Researcher: The target is the hydroxymyristoyl-ACP dehydratase from Bacteroidota, an enzyme of fatty-acid synthesis. Its sequence: MLLNNFFKISKQQQEGDHTVFTIELIVNHPIYTGHFPERPIVPGVCSIEIIKECTAVVMQSPLQFIALEQSKFFNPIEPLQHKKLKVSIKIKALNKVEYLLTGDIKDTQTTFVSIKSKIKTKI
The starting minibinder, 67 residues long: MSAREEFIRMIIELFRELVKAARPEEFKYLFQFFARMVKSGDMSEEDRRRILREFEKIVEEELERRQ

Predicted complex (target, then binder):
Amino acid sequence: MLLNNFFKISKQQQEGDHTVFTIELIVNHPIYTGHFPERPIVPGVCSIEIIKECTAVVMQSPLQFIALEQSKFFNPIEPLQHKKLKVSIKIKALNKVEYLLTGDIKDTQTTFVSIKSKIKTKI
Amino acid sequence: MSAREEFIRMIIELFRELVKAARPEEFKYLFQFFARMVKSGDMSEEDRRRILREFEKIVEEELERRQ
């Protein structure tokens, strides 16, 4: 899991039909190469996994992505500049095991990533 | 397992999971999309090449499985 390896959850709260996590990135993670030590950049693929792992917390179950229907990367995430991030998760049941996930990562001023995915539980 | 190795493993498994669920006509798009995302952030060239090589293997294996 990237949880407690690459990022930490410091808060979880319900906001209407969304569950919102406050996360903090582990800024000294060994995956960063140090090419720009003052400006590390999160690999875009990590954002998808962060959203997946937060969604698994909401569902209290392992899950599987079965389709990535939309993904938009608006801005790079810079751990030294973007210290606290909000991960917003909305889940709509399609049937007993399939769900439509809408997830985003943002701070108070910027949206970094938005995805829409069909997922299923592994139960 | 090291924090770096677990990171790399999770990225490879995320790609595998999507390819296994996708239609064959989506494989090229998924590969190109994930390759861009791997190239868009900071990691070593060695780690990038390793991940991209694993992505290629996953696509090849899934195409063979579906024959």
Which part of the target does it cover?

Modeller: A largely greasy surface. It combines a target helix (Gly44 to Lys52), strands running from Leu63 to Phe73, and loops around Met1 to Phe6 and His29 to Pro43. The binder lays two helices and a loop across it. Helix 1 places Phe7, Leu14 and Leu18 on the surface, and its Glu17 forms a salt bridge with target Lys52. Helix 2 adds Phe33, Phe34 and Met37. Everything said here about structure or binding is computed, and none of it has been measured.

Researcher: The first variant pairs Leu30 to Tyr with Ser40 to Ala, both in helix 2. Leu30 has no steady target contact, while the Ser40 side chain hydrogen-bonds to the backbone of target Gly44. Are these mutations harmful or helpful?

Modeller: Helpful, by the prediction, so this variant becomes the current lead. Tyr30 packs on target Leu68 and hydrogen-bonds to its backbone. Ala40 gives up the Gly44 bond and only comes near Ile41. Tyr brings both a ring and a hydroxyl to a spot that had neither, which probably outweighs the lost serine bond, though the two changes aren't separated.

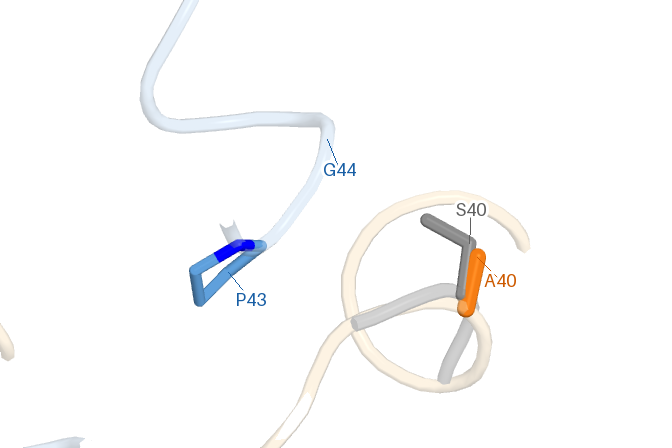
Ser40 to Ala in close-up, old side chain gray and new one orange, with target residues Pro43 and Gly44 in blue. These views use one predicted model apiece and draw its polar contacts as dashes; only those that persist from model to model count as bonds in the text.

Researcher: Next, Phe7 to Leu in helix 1 with Met37 to His in helix 2. Phe7 packs on target Leu2, Phe6, His29, Ile31, Pro43 and Cys46. Met37 packs on Gly44, Val45, Ile48 and Phe73, and its backbone bonds to that of Gly44. Would this pair be considered affinity-maturing?

Modeller: Yes, it is predicted to mature affinity, and it replaces the current lead. Leu7 keeps every Phe7 contact except Pro43. His37 keeps the backbone bond, Gly44 and Phe73, but loses Val45 and Ile48. Contacts shrink overall, so they don't explain the gain.

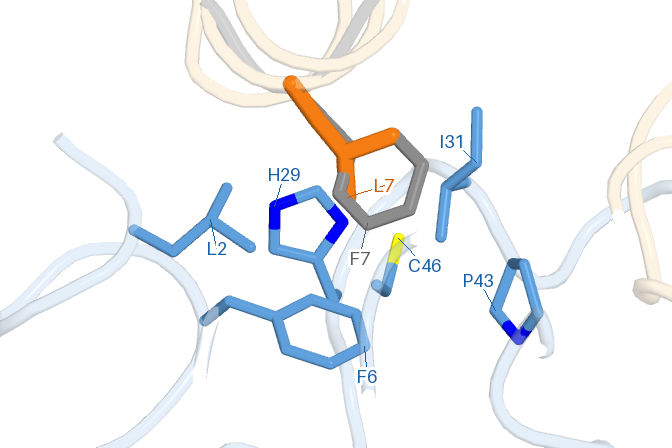
Phe7 to Leu, with target residues Leu2, Phe6, His29, Ile31, Pro43 and Cys46.

Researcher: Now Leu18 to Pro in helix 1 and Phe33 to Tyr in helix 2. Leu18 packs on target Phe65, Ala67 and Leu68; Phe33 packs on Ile48, Leu68, Ser71 and Phe73. Is this bad news for binding?

Modeller: Yes, very bad news in the predictions, and the current lead stays. The model can't place this variant reliably on the target, so there are no new contacts to read. Proline fits poorly inside a helix, which may be the cause, but Tyr33 can't be cleared.

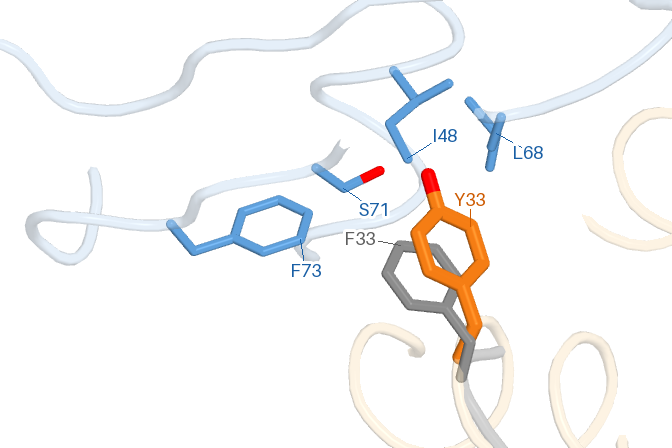
Phe33 to Tyr, the variant laid onto the earlier design's pose, with target residues Ile48, Leu68, Ser71 and Phe73.

Researcher: Gly41 to Ile, alone, in the loop after helix 2. Gly41 only comes close to target Ile41 and Pro43. Could a larger side chain give a tighter hold?

Modeller: No, the predicted hold stays about the same, and the lead is unchanged. The new Ile41 does pack on target Pro43. Meanwhile the binder's Ala3 loses its backbone bond to Asn5, and Leu7 loses Leu2 and Phe6. The gain in greasy contact is probably offset by those losses.

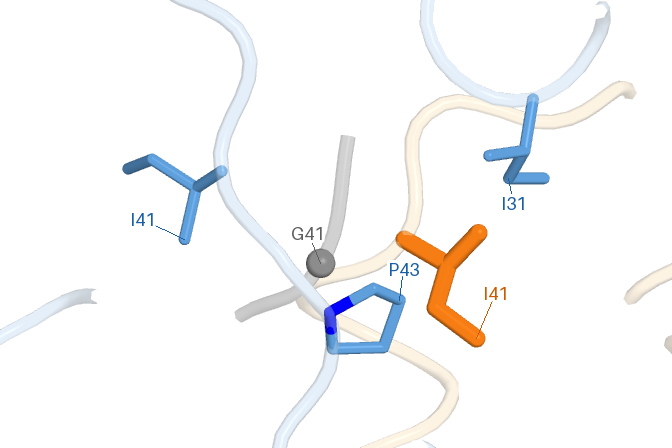
Gly41 to Ile on the binder, with target residues Ile31, Ile41 and Pro43.

Researcher: Val38 to Tyr in helix 2, with Asp42 to Leu in the loop. Val38 packs on target Val45. Asp42 packs on Tyr32, Phe36 and Pro40, its side chain bonds to the backbone of His35 and Phe36, and its own backbone bonds to Gly34 and Ile41. Harmful or helpful?

Modeller: Harmful, the model suggests; the lead holds. Tyr38 merely nears Pro43, and Leu42 merely nears His35. Leucine's side chain can't form hydrogen bonds, so losing Asp42's network is a likely contributor, though Tyr38 may share the blame.

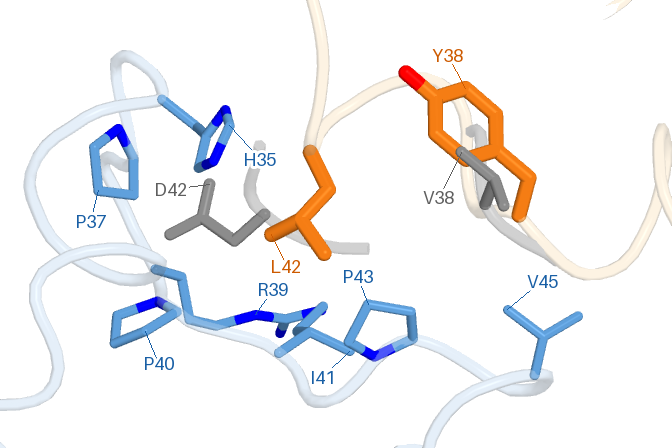
Val38 to Tyr and Asp42 to Leu, with target residues His35, Pro37, Arg39, Pro40, Ile41, Pro43 and Val45.

Researcher: Ala3 to Phe at the start of helix 1, plus Tyr30 to Phe. Ala3 packs on target His29 and Pro30 and bonds through its backbone to Asn5; Tyr30 bonds to the Leu68 backbone. Is this variant affinity-maturing?

Modeller: No, it is predicted to erode affinity, so it isn't kept. Phe3 packs on Asn5, Phe6, His29 and Ile31, and Phe30 on Leu68, Ser71 and Phe73. But the binder shifts, and the bonds made by Ala3, Glu6 and Tyr30 all disappear. More greasy contact apparently doesn't repay the lost polar ones.

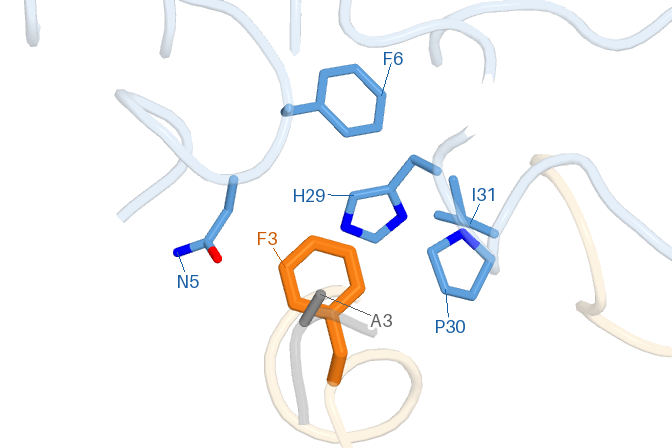
Ala3 to Phe, with target residues Asn5, Phe6, His29, Pro30 and Ile31.

Researcher: Tyr30 to Arg with Phe33 to Ile. Tyr30 holds the Leu68 backbone, and Phe33 packs on target Ile48, Leu68, Ser71 and Phe73. Would that be bad news?

Modeller: Yes, and by a large margin in the predictions; the lead stays. Arg30 only skims Ala67 and Leu68, and Ile33 has no steady contact. Isoleucine is smaller than phenylalanine and has no ring, which may leave the greasy patch unfilled, but the two mutations can't be told apart.

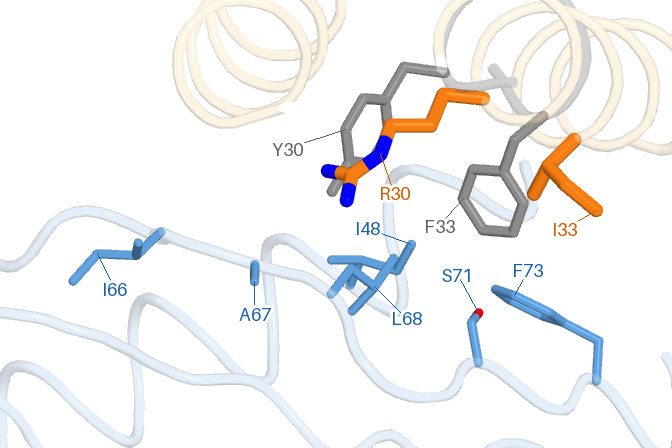
Tyr30 to Arg and Phe33 to Ile, with target residues Ile48, Ile66, Ala67, Leu68, Ser71 and Phe73.

Researcher: Arg4 to Thr and Glu6 to Leu, both in helix 1. Arg4 packs on target Pro30, and the Glu6 side chain bonds to the Met1 backbone. Is a tighter hold possible?

Modeller: A looser one is expected, and the lead remains. Thr4 sits near Ile31 and Leu6 near Asn5, neither making firm contact. Thr is shorter than Arg, and Leu can't replace Glu6's hydrogen bond. Either loss could matter.

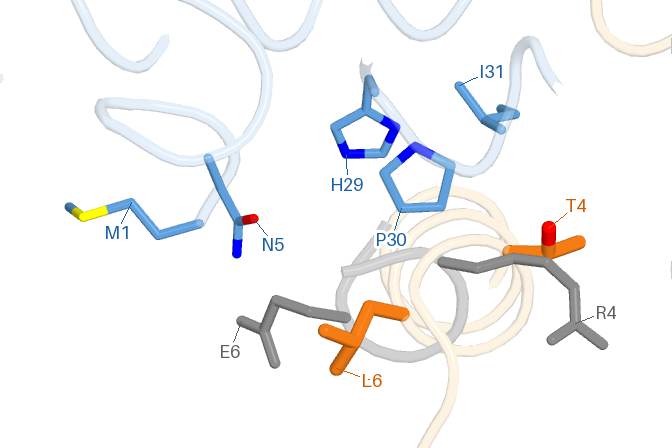
Arg4 to Thr and Glu6 to Leu, with target residues Met1, Asn5, His29, Pro30 and Ile31.

Researcher: Tyr30 to Met, with Ser44 to Leu in the loop. Tyr30 bonds to the Leu68 backbone; Ser44 is only close to target Gly34. Harmful or helpful?

Modeller: Strongly harmful, according to the model, so the lead is kept. Met30 still packs on Leu68, and Leu44 now packs on Thr33. Methionine has no hydroxyl, so the bond to Leu68 is gone, and Leu18 also loses Ala67 and Leu68. The share due to Leu44 is unknown.

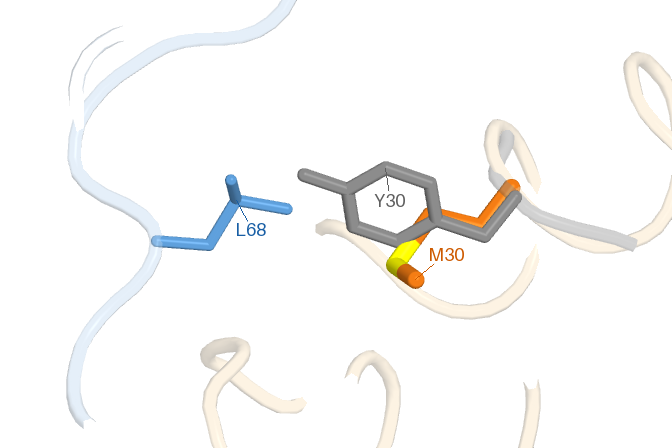
Tyr30 to Met, the old binder laid onto the new pose, with target residue Leu68.

Researcher: Met10 to Ile, alone, in helix 1. Met10 packs on target Met1 and Leu2. Does this mature affinity?

Modeller: Yes, the prediction improves, and this variant becomes the current lead. Ile10 keeps Met1 and Leu2 and adds Glu49, while Asp42 loses its backbone bond to Gly34. Ile is still greasy enough for this spot, and the extra contact may help, but the contacts only partly account for the gain.

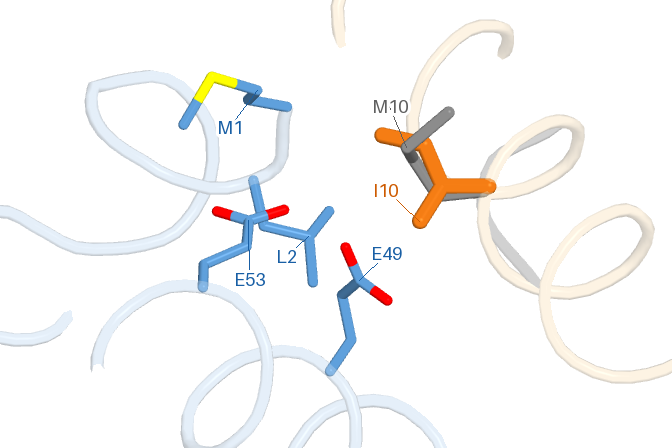
Met10 to Ile, with target residues Met1, Leu2, Glu49 and Glu53.

Researcher: Leu14 to Ile, alone, in the middle of helix 1. Leu14 packs on target Ile48. Is such a small change bad news?

Modeller: Yes, surprisingly bad: the predicted binding is far worse, and the lead stands. Ile14 packs on Glu49 and Phe65 instead of Ile48. The two side chains are equally greasy but branch differently, so shape is the likely issue. Contacts from Ala3, Arg4 and Leu7 also thin out.

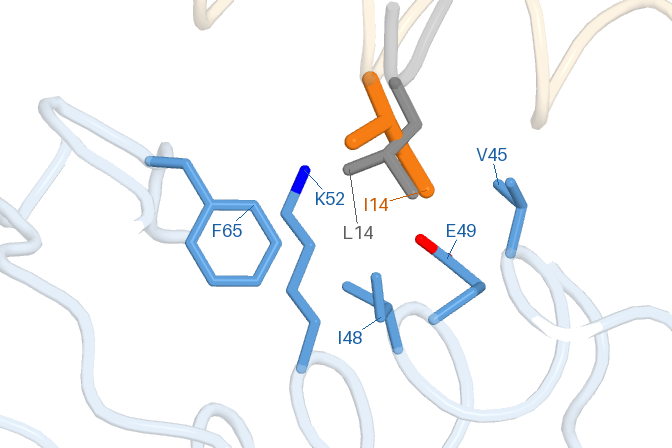
Leu14 to Ile, with target residues Val45, Ile48, Glu49, Lys52 and Phe65.

Researcher: Leu14 to Ile again, now with Gly41 to Ile. Leu14 packs on target Ile48, and Gly41 lies near Ile41, Val42 and Pro43. Could the pair hold tighter?

Modeller: No, a much looser hold is predicted, and the lead is unchanged. Ile14 packs only on Phe65, and the binder's Ile41 just approaches target Ile31. Ile14 is as damaging alone, so the loop change simply offers no visible rescue.

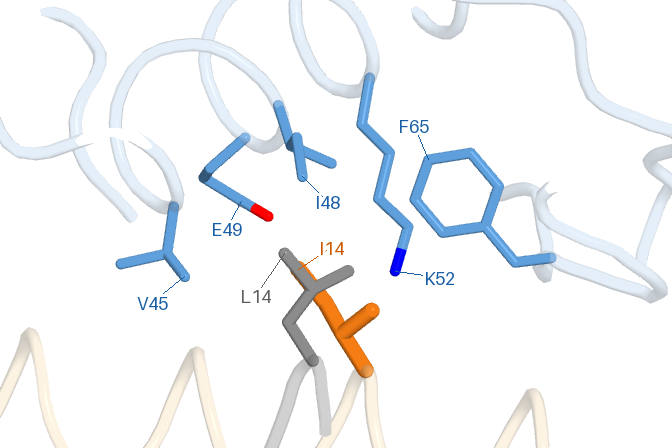
Leu14 to Ile in the variant that also carries Gly41 to Ile, with target residues Val45, Ile48, Glu49, Lys52 and Phe65.

Researcher: Pro24 to Glu and Tyr29 to Arg, near the start of helix 2. Pro24 has no steady contact; Tyr29 only brushes target Leu68 and Ser71. Harmful or helpful?

Modeller: Neither, as far as the model can tell, so the lead stays. Glu24 still touches nothing steadily. Arg29 gains a side-chain bond to the Leu68 backbone, while Asp42 loses Tyr32. Those changes may cancel out.

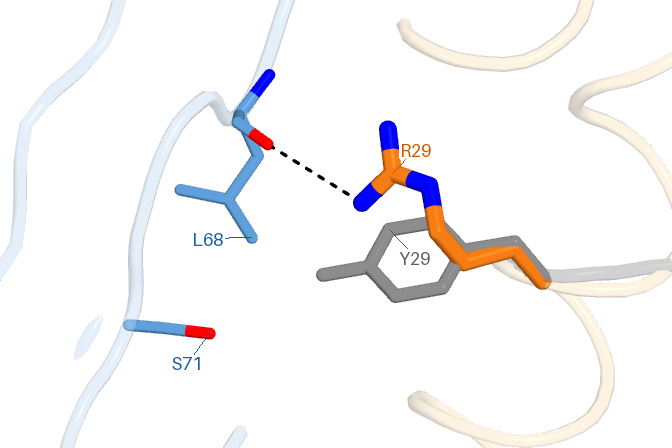
Tyr29 to Arg, with target residues Leu68 and Ser71.

Researcher: Glu6 to Leu with Leu14 to Ile. Glu6 bonds to the Met1 backbone, and Leu14 packs on target Ile48. Is this affinity-maturing?

Modeller: No, affinity is predicted to erode, and the lead holds. Leu6 packs on Leu2, Ile14 on Phe65, and the whole binder shifts. Ile14 again misses Ile48, which fits its poor showing alone. What Leu6 contributes is unclear.

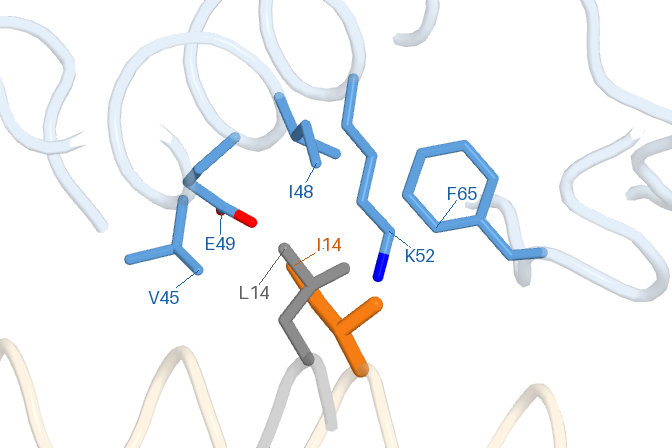
Leu14 to Ile in the variant that also carries Glu6 to Leu, with target residues Val45, Ile48, Glu49, Lys52 and Phe65.

Researcher: Leu7 to Tyr, with Phe34 to Asp in helix 2. Leu7 packs on target Leu2, Phe6, His29, Ile31 and Cys46; Phe34 packs on Val45. Good news or bad?

Modeller: Bad, by the prediction, and the lead remains. Tyr7 packs on Phe6, Ile31 and Pro43. Asp34 packs on Pro43 and bonds to the backbone of Gly44 and Val45. Yet the binder shifts, and the bonds from Ala3 and Glu6 vanish. Tyr7's extra bulk may drive the shift, but Asp34 is an equal suspect.

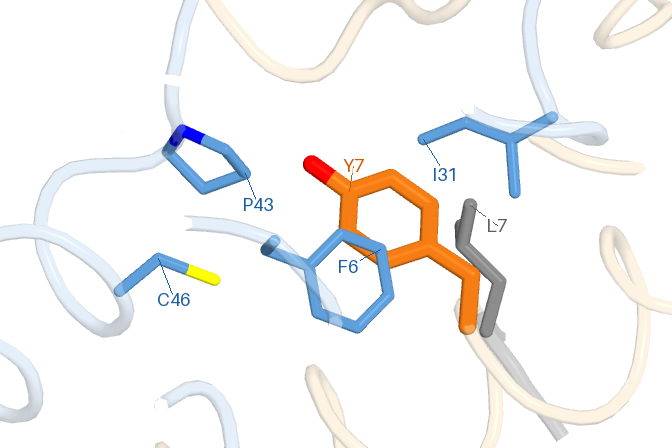
Leu7 to Tyr, the old binder laid onto the new pose, with target residues Phe6, Ile31, Pro43 and Cys46.

Researcher: Leu14 to Tyr with Phe33 to Leu. Leu14 packs on target Ile48, and Phe33 on Ile48, Leu68, Ser71 and Phe73. Does the binder grip more tightly?

Modeller: No, the predicted grip is far looser, and the lead is kept. The model finds no dependable placement, so new contacts can't be read. Both side chains change size where they meet Ile48, a plausible cause, with no way to say which matters more.

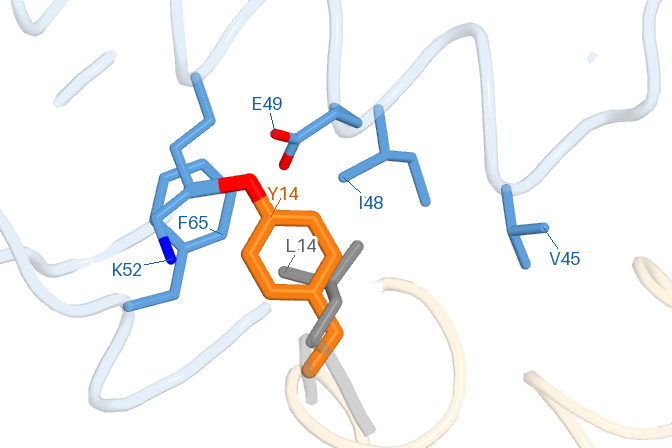
Leu14 to Tyr, with target residues Val45, Ile48, Glu49, Lys52 and Phe65.

Researcher: Which design is best overall?

Modeller: The one carrying Phe7 to Leu, Met10 to Ile, Leu30 to Tyr, Met37 to His and Ser40 to Ala. It is predicted to bind far better than the start, with a confidently modelled interface. Its sequence: MSAREELIRIIIELFRELVKAARPEEFKYYFQFFARHVKAGDMSEEDRRRILREFEKIVEEELERRQ

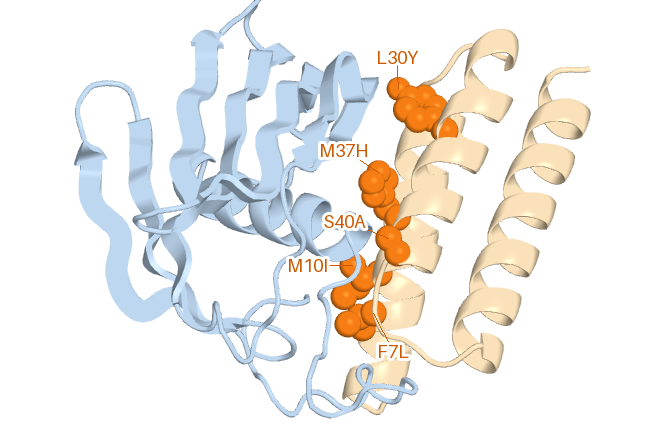
The whole final complex, target pale blue and binder pale orange, with the side chains that differ from the start as orange spheres.

Researcher: So what does this target want from a binder?

Modeller: The predictions favor a greasy core with a few well-placed polar contacts. Position 14 is the clearest case: keep Leu against target Ile48, since Ile alone is costly. Phe33 looks best left as an aromatic without a hydroxyl, because every variant replacing it fares far worse, though always alongside another mutation. Leu suits position 7 and Ile suits position 10, both against the greasy end of the site near Leu2.

At position 30, Tyr is favored for its bond to the Leu68 backbone; Phe, Arg and Met all lose it in weaker variants, again never alone. Asp42 and Glu6 also seem worth keeping for their hydrogen bonds, with the same doubt. Glu17, paired with Lys52, is never tested.

Avoid proline within helix 1, and don't count on added bulk: Ile at position 41 gains a contact but no predicted affinity. Contact tallies mislead in the other direction too, since Leu7 and His37 touch less than the residues they replace, yet their variant is predicted to bind better.